Interviewer: The target is a bacterial GntR family transcriptional regulator: MLQPAAAAKQEPSAPAPSKRLRPLAEFSGSLGQRVYQTLRQGILSLAYRPGEILRKPEVCAALGVSRSPVADAVARLQAEGLVDVIPQAGTFVARFSMEDIREGAFLREAIEVAAIERVAARITDDQLQLLRRNLTVQAALVADGDIPGFYAMDAAMHELLLSFTGFPKLSQVAETAWLHVNRARQLILPVPGRIAATLAEHQAILTALEARDPDAARAAIQAHLRQLLTYLEPLERDRPELFNPDRGTA

The starting minibinder is: MSEELRKQLQQIQDYLSNDAYDQADAADSEEDAARIRERYELQKQLYEALFSGSPAFDAIFARFRAVR

In silico complex, binder last:
Amino acid sequence: MLQPAAAAKQEPSAPAPSKRLRPLAEFSGSLGQRVYQTLRQGILSLAYRPGEILRKPEVCAALGVSRSPVADAVARLQAEGLVDVIPQAGTFVARFSMEDIREGAFLREAIEVAAIERVAARITDDQLQLLRRNLTVQAALVADGDIPGFYAMDAAMHELLLSFTGFPKLSQVAETAWLHVNRARQLILPVPGRIAATLAEHQAILTALEARDPDAARAAIQAHLRQLLTYLEPLERDRPELFNPDRGTA
Amino acid sequence: MSEELRKQLQQIQDYLSNDAYDQADAADSEEDAARIRERYELQKQLYEALFSGSPAFDAIFARFRAVR
């Protein structure tokens, strides 16, 4: 009785899709785009857990749509590595790949370091004020223990930095190039002390930007970005069911 | 504000909506659920004021902190 005993025994049924999927009206774009976005958000937020079966008929019923837009959405999610389609077994929410996360972390550091060096030399007082406002909200969310709120403001701060470069395509690259890093952040932010430590790391970034010091800004953001793997590696050991059992772990 | 920044803000708002919906569903009472939804609406307004550089930011932030 190797694998199924824990899964078959007393494990509560996953919540119905209507409990984990927002109405299509809350998203914008075509029907197909909205179906894709609602599923994607359910996976990225970990409302659909790694390794969980995704039952397409239940999704169709919950969203009030036919099979075609759901099948198209699943194909896009598979191409992004967010689901695994296994013939004769079904569609499963992807487990985390440490190889994909390490690759995404490398890309994120390369791009965000280049971005912050450019930004530090050019940042305006208005742009600094946007960052100060963001960090003010982050501090309140840390004080409240509000993990989802902190995740949102953390993501927004990094997006502001990319936008300050004046290169609008960086946000498009970020959306895909380190998608799995962003999903993995959902695992580490609840770790005790992590959001307070992250806020301190962001404050160090802001201090370097206020000084308009590209070298200090680079060092601060590198130290910040490199914390992801430091927190994930113990989780891979402690929660192996969330991760792919591959040789990419190191 | 660029179109790419607006798209990213929408994804963040979609994430927060999912979380607020889950919390309101799990709330012990309708009073708690209503408070959660009010906090979410203030979060939405706060993010919009932050990214637009609105002078209303401080007033919205004060309300957000008060709803806790």

All structures and binding effects here are computed predictions, presumably sensible estimates, and none is a measurement.

What happens in the first trial, with Asp19→Asn + Phe51→Leu + Phe61→Lys in the binder?

Designer: The variant is expected to be a much weaker binder, and it has no reliable pose. In the parent, the best design so far, Phe51 rests on target Ala156 and Leu160, and Phe61 on target Thr136, Val137 and Ala140. Lysine probably suits that largely nonpolar patch poorly, but its effect isn't isolated.

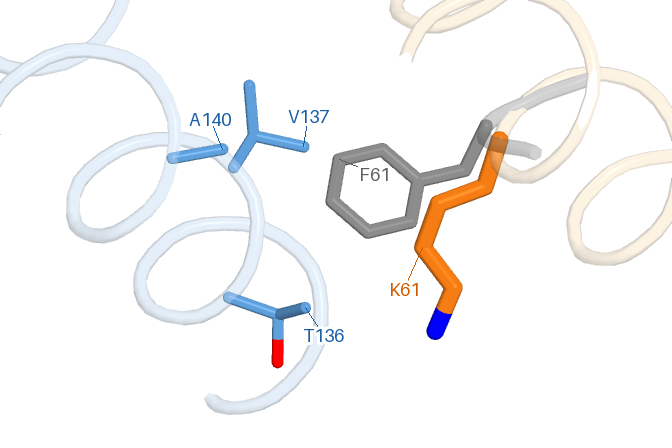
Phe61→Lys laid onto the parent's pose by target Thr136, Val137 and Ala140, with the old side chain gray, the new orange and target residues blue. Here and below, any dashes link polar atoms that lie close in one sampled model; the description keeps to bonds found in a majority of the models.

Interviewer: What does Arg39→Leu do?

Designer: It is predicted to diminish binding sharply. Arg39, on the binder's second helix, forms salt bridges with target Asp144 and Asp146. Leucine cannot pair with those acids, which may be why no convincing complex emerges.

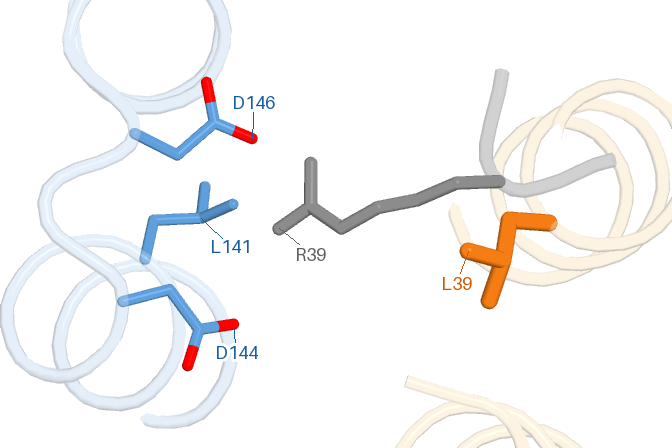
Arg39→Leu beside target Leu141, Asp144 and Asp146.

Interviewer: And Tyr15→Val + Phe57→Gln + Arg68→Tyr?

Designer: Expect a far weaker binder, with uncertain placement. The parent's Tyr15 lies against target Pro148 and Tyr151 and hydrogen-bonds to Gln186. Its Phe57 covers target Arg133 and Val137, while its Arg68 only grazes target Asp144. Losing either ring could be costly.

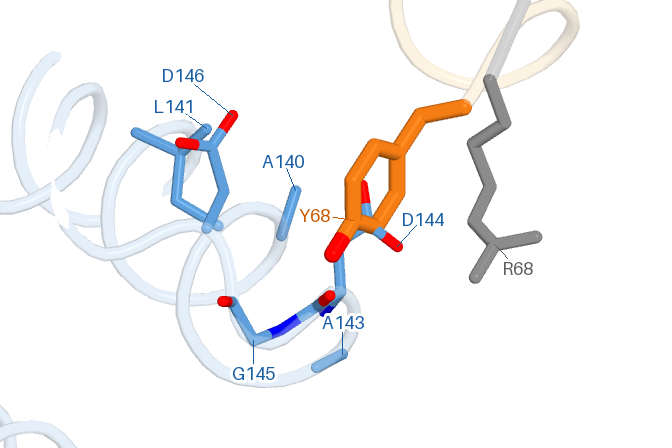
Arg68→Tyr laid onto the parent's pose, near target Leu141, Asp144 and Asp146.

Interviewer: How about Phe57→Tyr alone?

Designer: A large drop in binding is predicted, with no dependable pose. This third-helix ring gains only a hydroxyl, and its old contacts with target Arg133 and Val137 don't explain so big an effect.

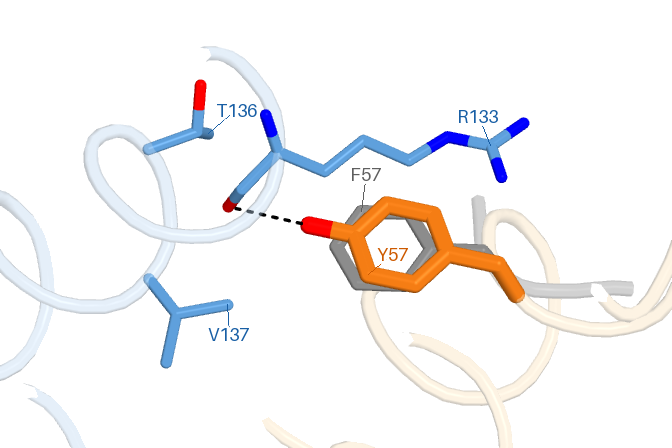
Phe57→Tyr with target Arg133, Thr136 and Val137.

Interviewer: What comes of Leu50→Ile?

Designer: It is predicted to boost binding, and the variant becomes the parent. Both side chains reach from the second helix to target Arg133 and Asn134. Isoleucine branches nearer the backbone and may reseat the binder, since its Gln8 now meets target Ser171 and its Gln43 hydrogen-bonds to target Asp146.

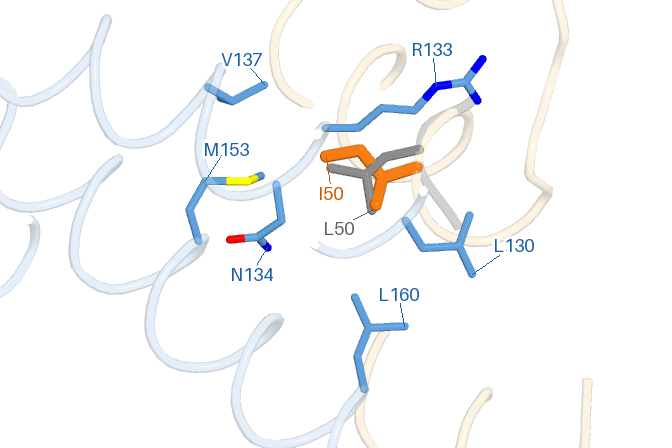
Leu50→Ile among target Leu130, Arg133, Asn134 and Val137.

Interviewer: And Asn18→Thr, on the first helix?

Designer: Predicted binding is about the same, so the parent stays. Either small polar residue leans on target Arg22. Elsewhere, binder Lys7 gains a salt bridge to target Glu175, while binder Leu5 leaves target Glu159.

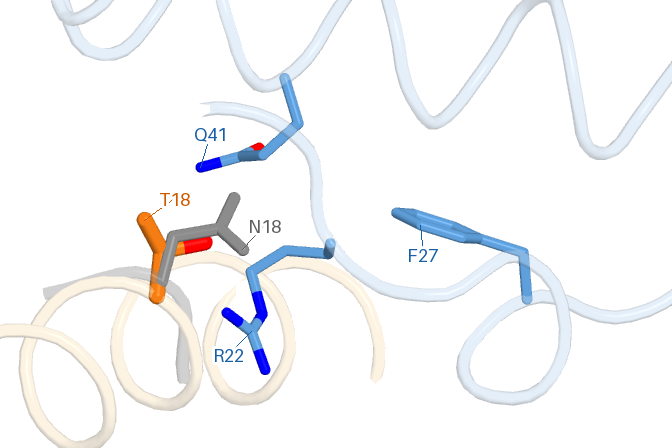
Asn18→Thr near target Arg22, Phe27 and Gln41.

Interviewer: What about Gln11→Asp + Asp14→Phe + Phe51→Trp?

Designer: Little change in binding is expected, and none is kept. Asp11 hydrogen-bonds to target Gln41 but puts a negative charge near target Glu175, the glutamine's former partner. Position 14 moves from target Phe27 to Arg22 and Gln41. Trp51 keeps target Leu160 and exchanges Ala156 for Glu159 and Ser163. Gains and losses may cancel.

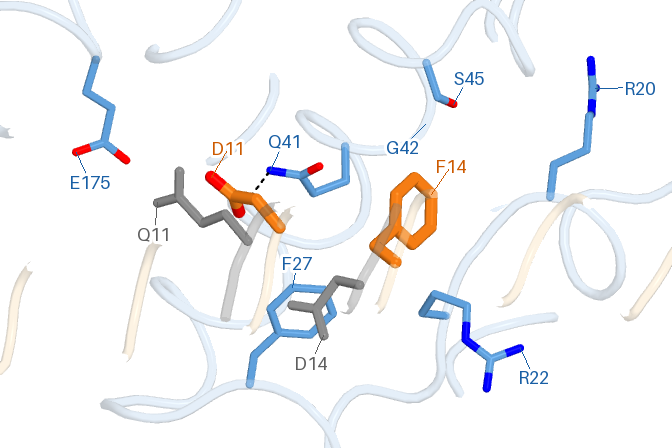
Asp14→Phe and Gln11→Asp with target Arg22, Phe27, Gln41 and Glu175.

Interviewer: How does Phe57→Glu fare?

Designer: It is expected to be a much weaker binder and cannot be placed reliably. Glutamate could in principle pair with target Arg133, but that apparently cannot replace a ring lying across both Arg133 and Val137.

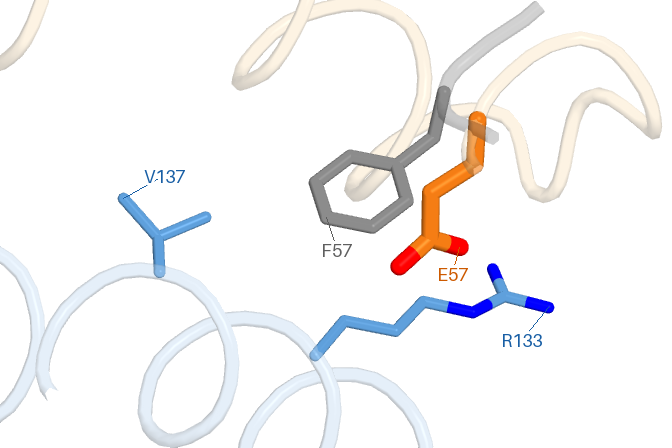
Phe57→Glu beside target Arg133 and Val137.

Interviewer: And Asp19→Ile?

Designer: This gives a stronger predicted binder and is carried forward. The first-helix position still meets target Pro148, whose nonpolar ring plausibly prefers a hydrocarbon neighbor to a carboxylate. Binder Asp25 also gains a salt bridge with target Lys19, and binder Tyr40 a hydrogen bond to target Asp146.

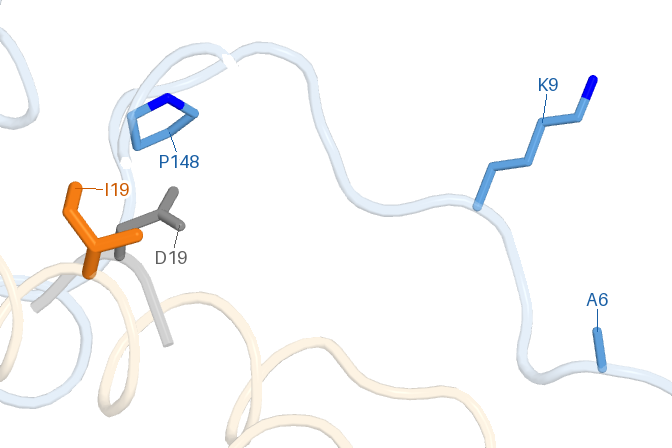
Asp19→Ile with target Ala6, Lys9 and Pro148.

Interviewer: What does Phe57→Tyr do in this parent?

Designer: Here it leaves predicted binding essentially level, and phenylalanine stays. Tyrosine retains the packing on target Arg133 and Val137 and hydrogen-bonds to the Arg133 backbone. Its earlier penalty evidently depends on context, and Ile50 and Ile19 may make the binder more tolerant.

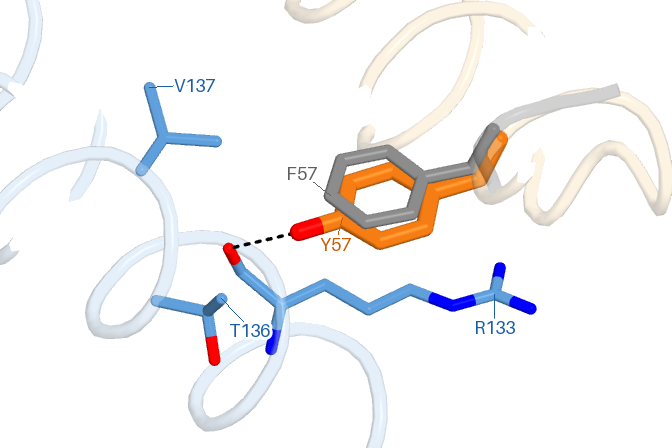
Phe57→Tyr against target Arg133, Thr136 and Val137.

Interviewer: What about Asp22→Ile?

Designer: A boost in binding is predicted, so Ile22 joins the parent. Both residues merely brush target Lys19, Arg20 and Ala47, so local contacts explain little. The benefit may be indirect: binder Lys7 pairs with target Glu175 and binder Asn18 reaches target Gln41, although binder Asp14 loses its salt bridge to target Arg22.

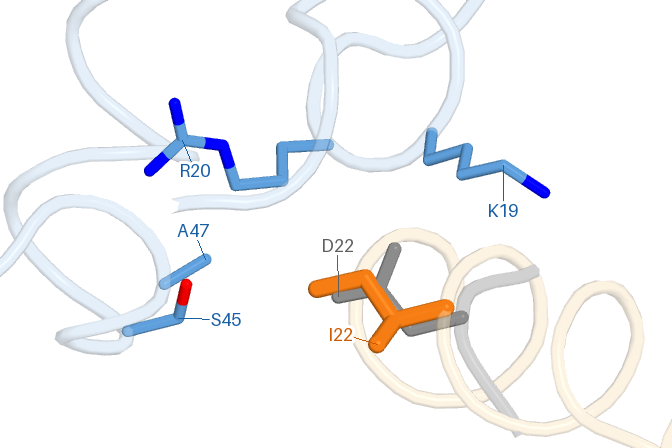
Asp22→Ile near target Lys19, Arg20, Ser45 and Ala47.

Interviewer: And Asp14→Asn + Asp25→Ser + Tyr47→Leu?

Designer: The result is expected to be a stronger binder, and all three are kept. Yet Asn14 loosens contact with target Gln41, and Ser25 touches target Lys19 without the salt bridge. Leu47 stays on target Met153 but gives up tyrosine's hydrogen bonds to the target backbone. Binder Ile12 regains target Ala152 and Ala155, so the helices may settle better, though no single substitution can take the credit.

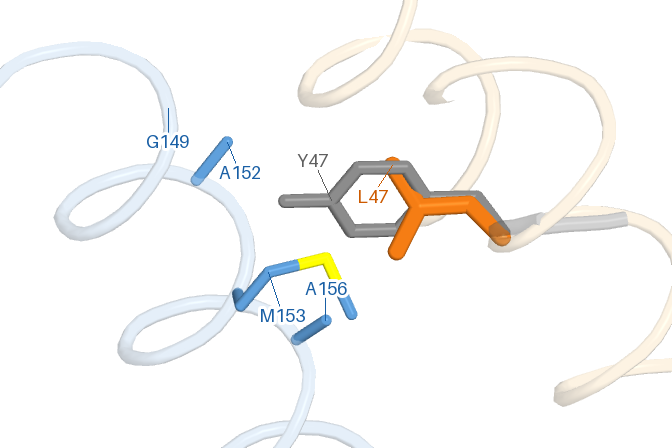
Tyr47→Leu among target Gly149, Ala152, Met153 and Ala156.

Interviewer: What happens with Ile19→Asn?

Designer: Binding is predicted to hold steady, and Ile19 remains. Asparagine also sits on target Pro148, which suggests that the earlier gain owes more to removing aspartate's charge than to adding a greasy side chain.

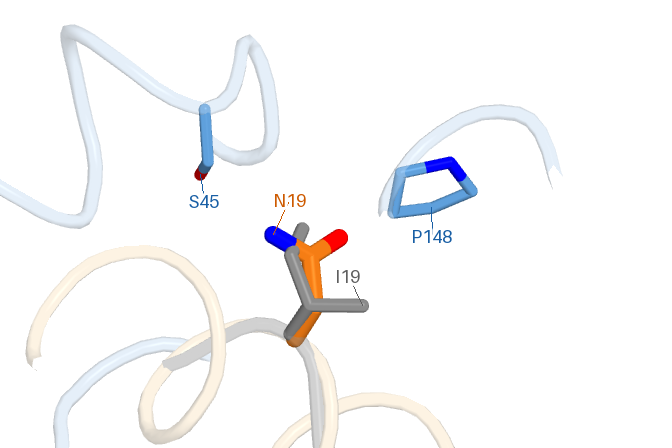
Ile19→Asn beside target Ser45 and Pro148.

Interviewer: How about Asn18→Ala + Ser25→Glu + Phe57→Gln?

Designer: Together they are predicted to diminish binding and are dropped. Ala18 loses a hydrogen bond to target Ser45 and hardly reaches Arg22 or Gln41, while Glu25 still touches target Lys19. Gln57 hydrogen-bonds to target Arg133 but lets go of Val137. That loss fits the other trials lacking this ring, although it isn't isolated here.

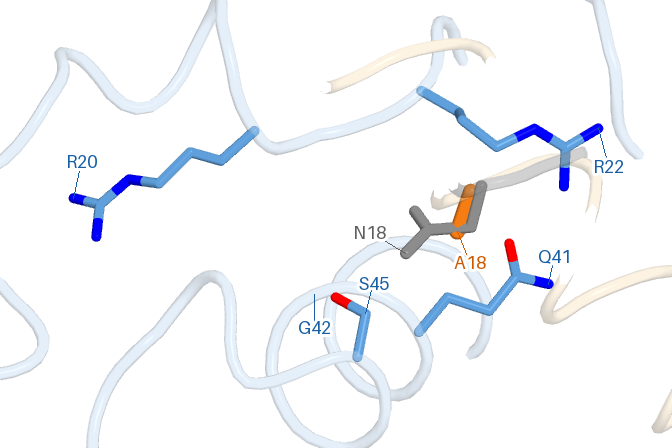
Asn18→Ala with target Arg22, Gln41 and Ser45.

Interviewer: And Asn18→Leu?

Designer: It is expected to bind about as well as the parent, which stays. Leucine preserves the packing against target Arg22 and Gln41 without bonding to Ser45, so that hydrogen bond looks dispensable.

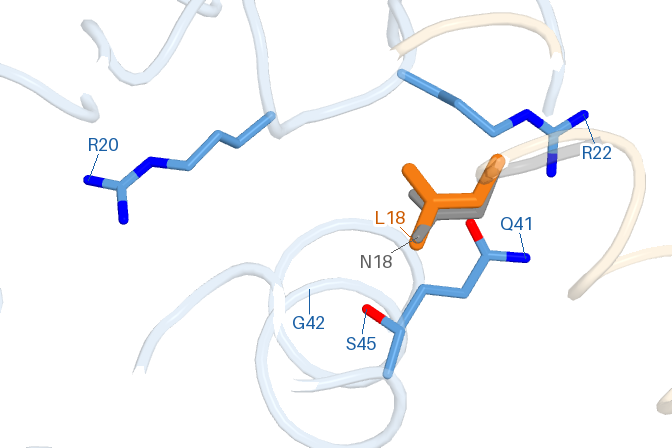
Asn18→Leu near target Arg22, Gln41 and Ser45.

Interviewer: What does Gln11→Phe do?

Designer: No real shift in binding is predicted, so it isn't adopted. In this parent, Gln11 only skims target Glu175. The ring finds target Leu44 instead, but that nonpolar contact seems to add little.

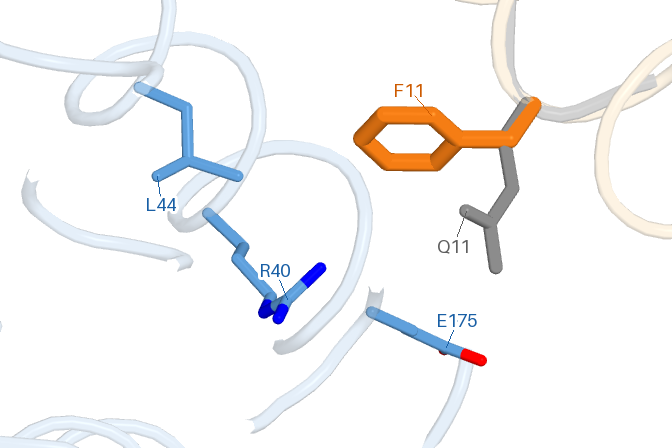
Gln11→Phe with target Arg40, Leu44 and Glu175.

Interviewer: And Gln8→Arg + Asn18→Thr + Ile22→Glu?

Designer: Expected binding is comparable, and the parent is unchanged. Arg8 trades a hydrogen bond with target Glu175 for a salt bridge with Glu159. Thr18 hydrogen-bonds to target Arg22 in place of Ser45, which binder Glu22 picks up. These polar pairings may only repay the cost of shedding water.

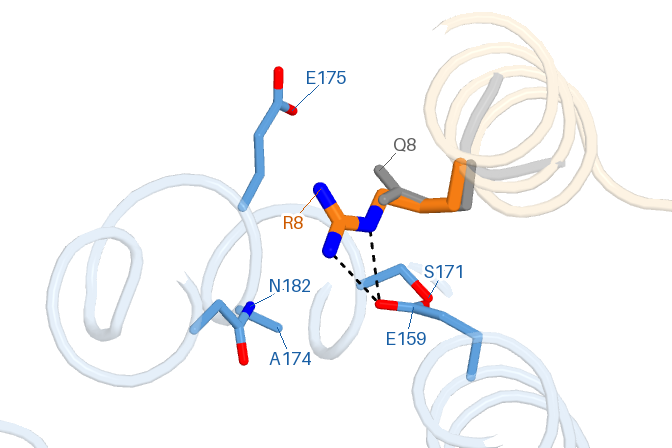
Gln8→Arg beside target Glu159, Ser171 and Glu175.

Interviewer: What about Phe61→Ile?

Designer: The prediction is for similar binding, and Phe61 stays. Isoleucine holds target Val137 while losing Thr136 and Ala140, so a smaller hydrophobic side chain seems sufficient at this third-helix position.

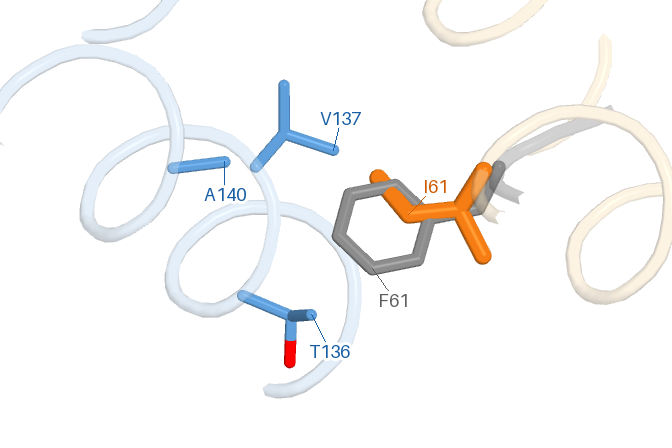
Phe61→Ile against target Thr136, Val137 and Ala140.

Interviewer: Which design ranks best overall?

Designer: The one carrying Asp14→Asn + Asp19→Ile + Asp22→Ile + Asp25→Ser + Tyr47→Leu + Leu50→Ile. It is expected to be a far stronger binder than the start, and its interface is modelled with confidence.

Its sequence is: MSEELRKQLQQIQNYLSNIAYIQASAADSEEDAARIRERYELQKQLLEAIFSGSPAFDAIFARFRAVR

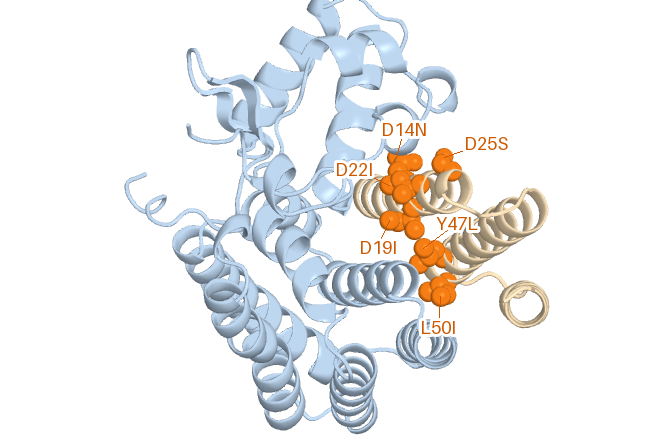
The whole final complex, with the target pale blue, the binder pale orange and side chains that differ from the start as orange spheres.

Interviewer: So what does this target want from a binder?

Designer: The predictions favor nonpolar cover for the target's helical surface from Arg133 to Leu160. On the binder, that means an aromatic ring at 57, most dependably phenylalanine, isoleucine at 50 and a hydrophobic residue at 61. Binder Ile12, Tyr15, Leu47 and Phe51 extend this packing, though none is tested alone. They also favor keeping binder Arg39 opposite the target's acidic Asp144 and Asp146.

Along the binder's first helix, they prefer an uncharged residue at 19, facing target Pro148, and isoleucine over aspartate at 22. Binder positions 11 and 18 accept polar or nonpolar side chains. The things to avoid are stripping the charge from 39, putting a charged or nonaromatic polar residue at 57, and assuming that an extra hydrogen bond or salt bridge will raise predicted binding.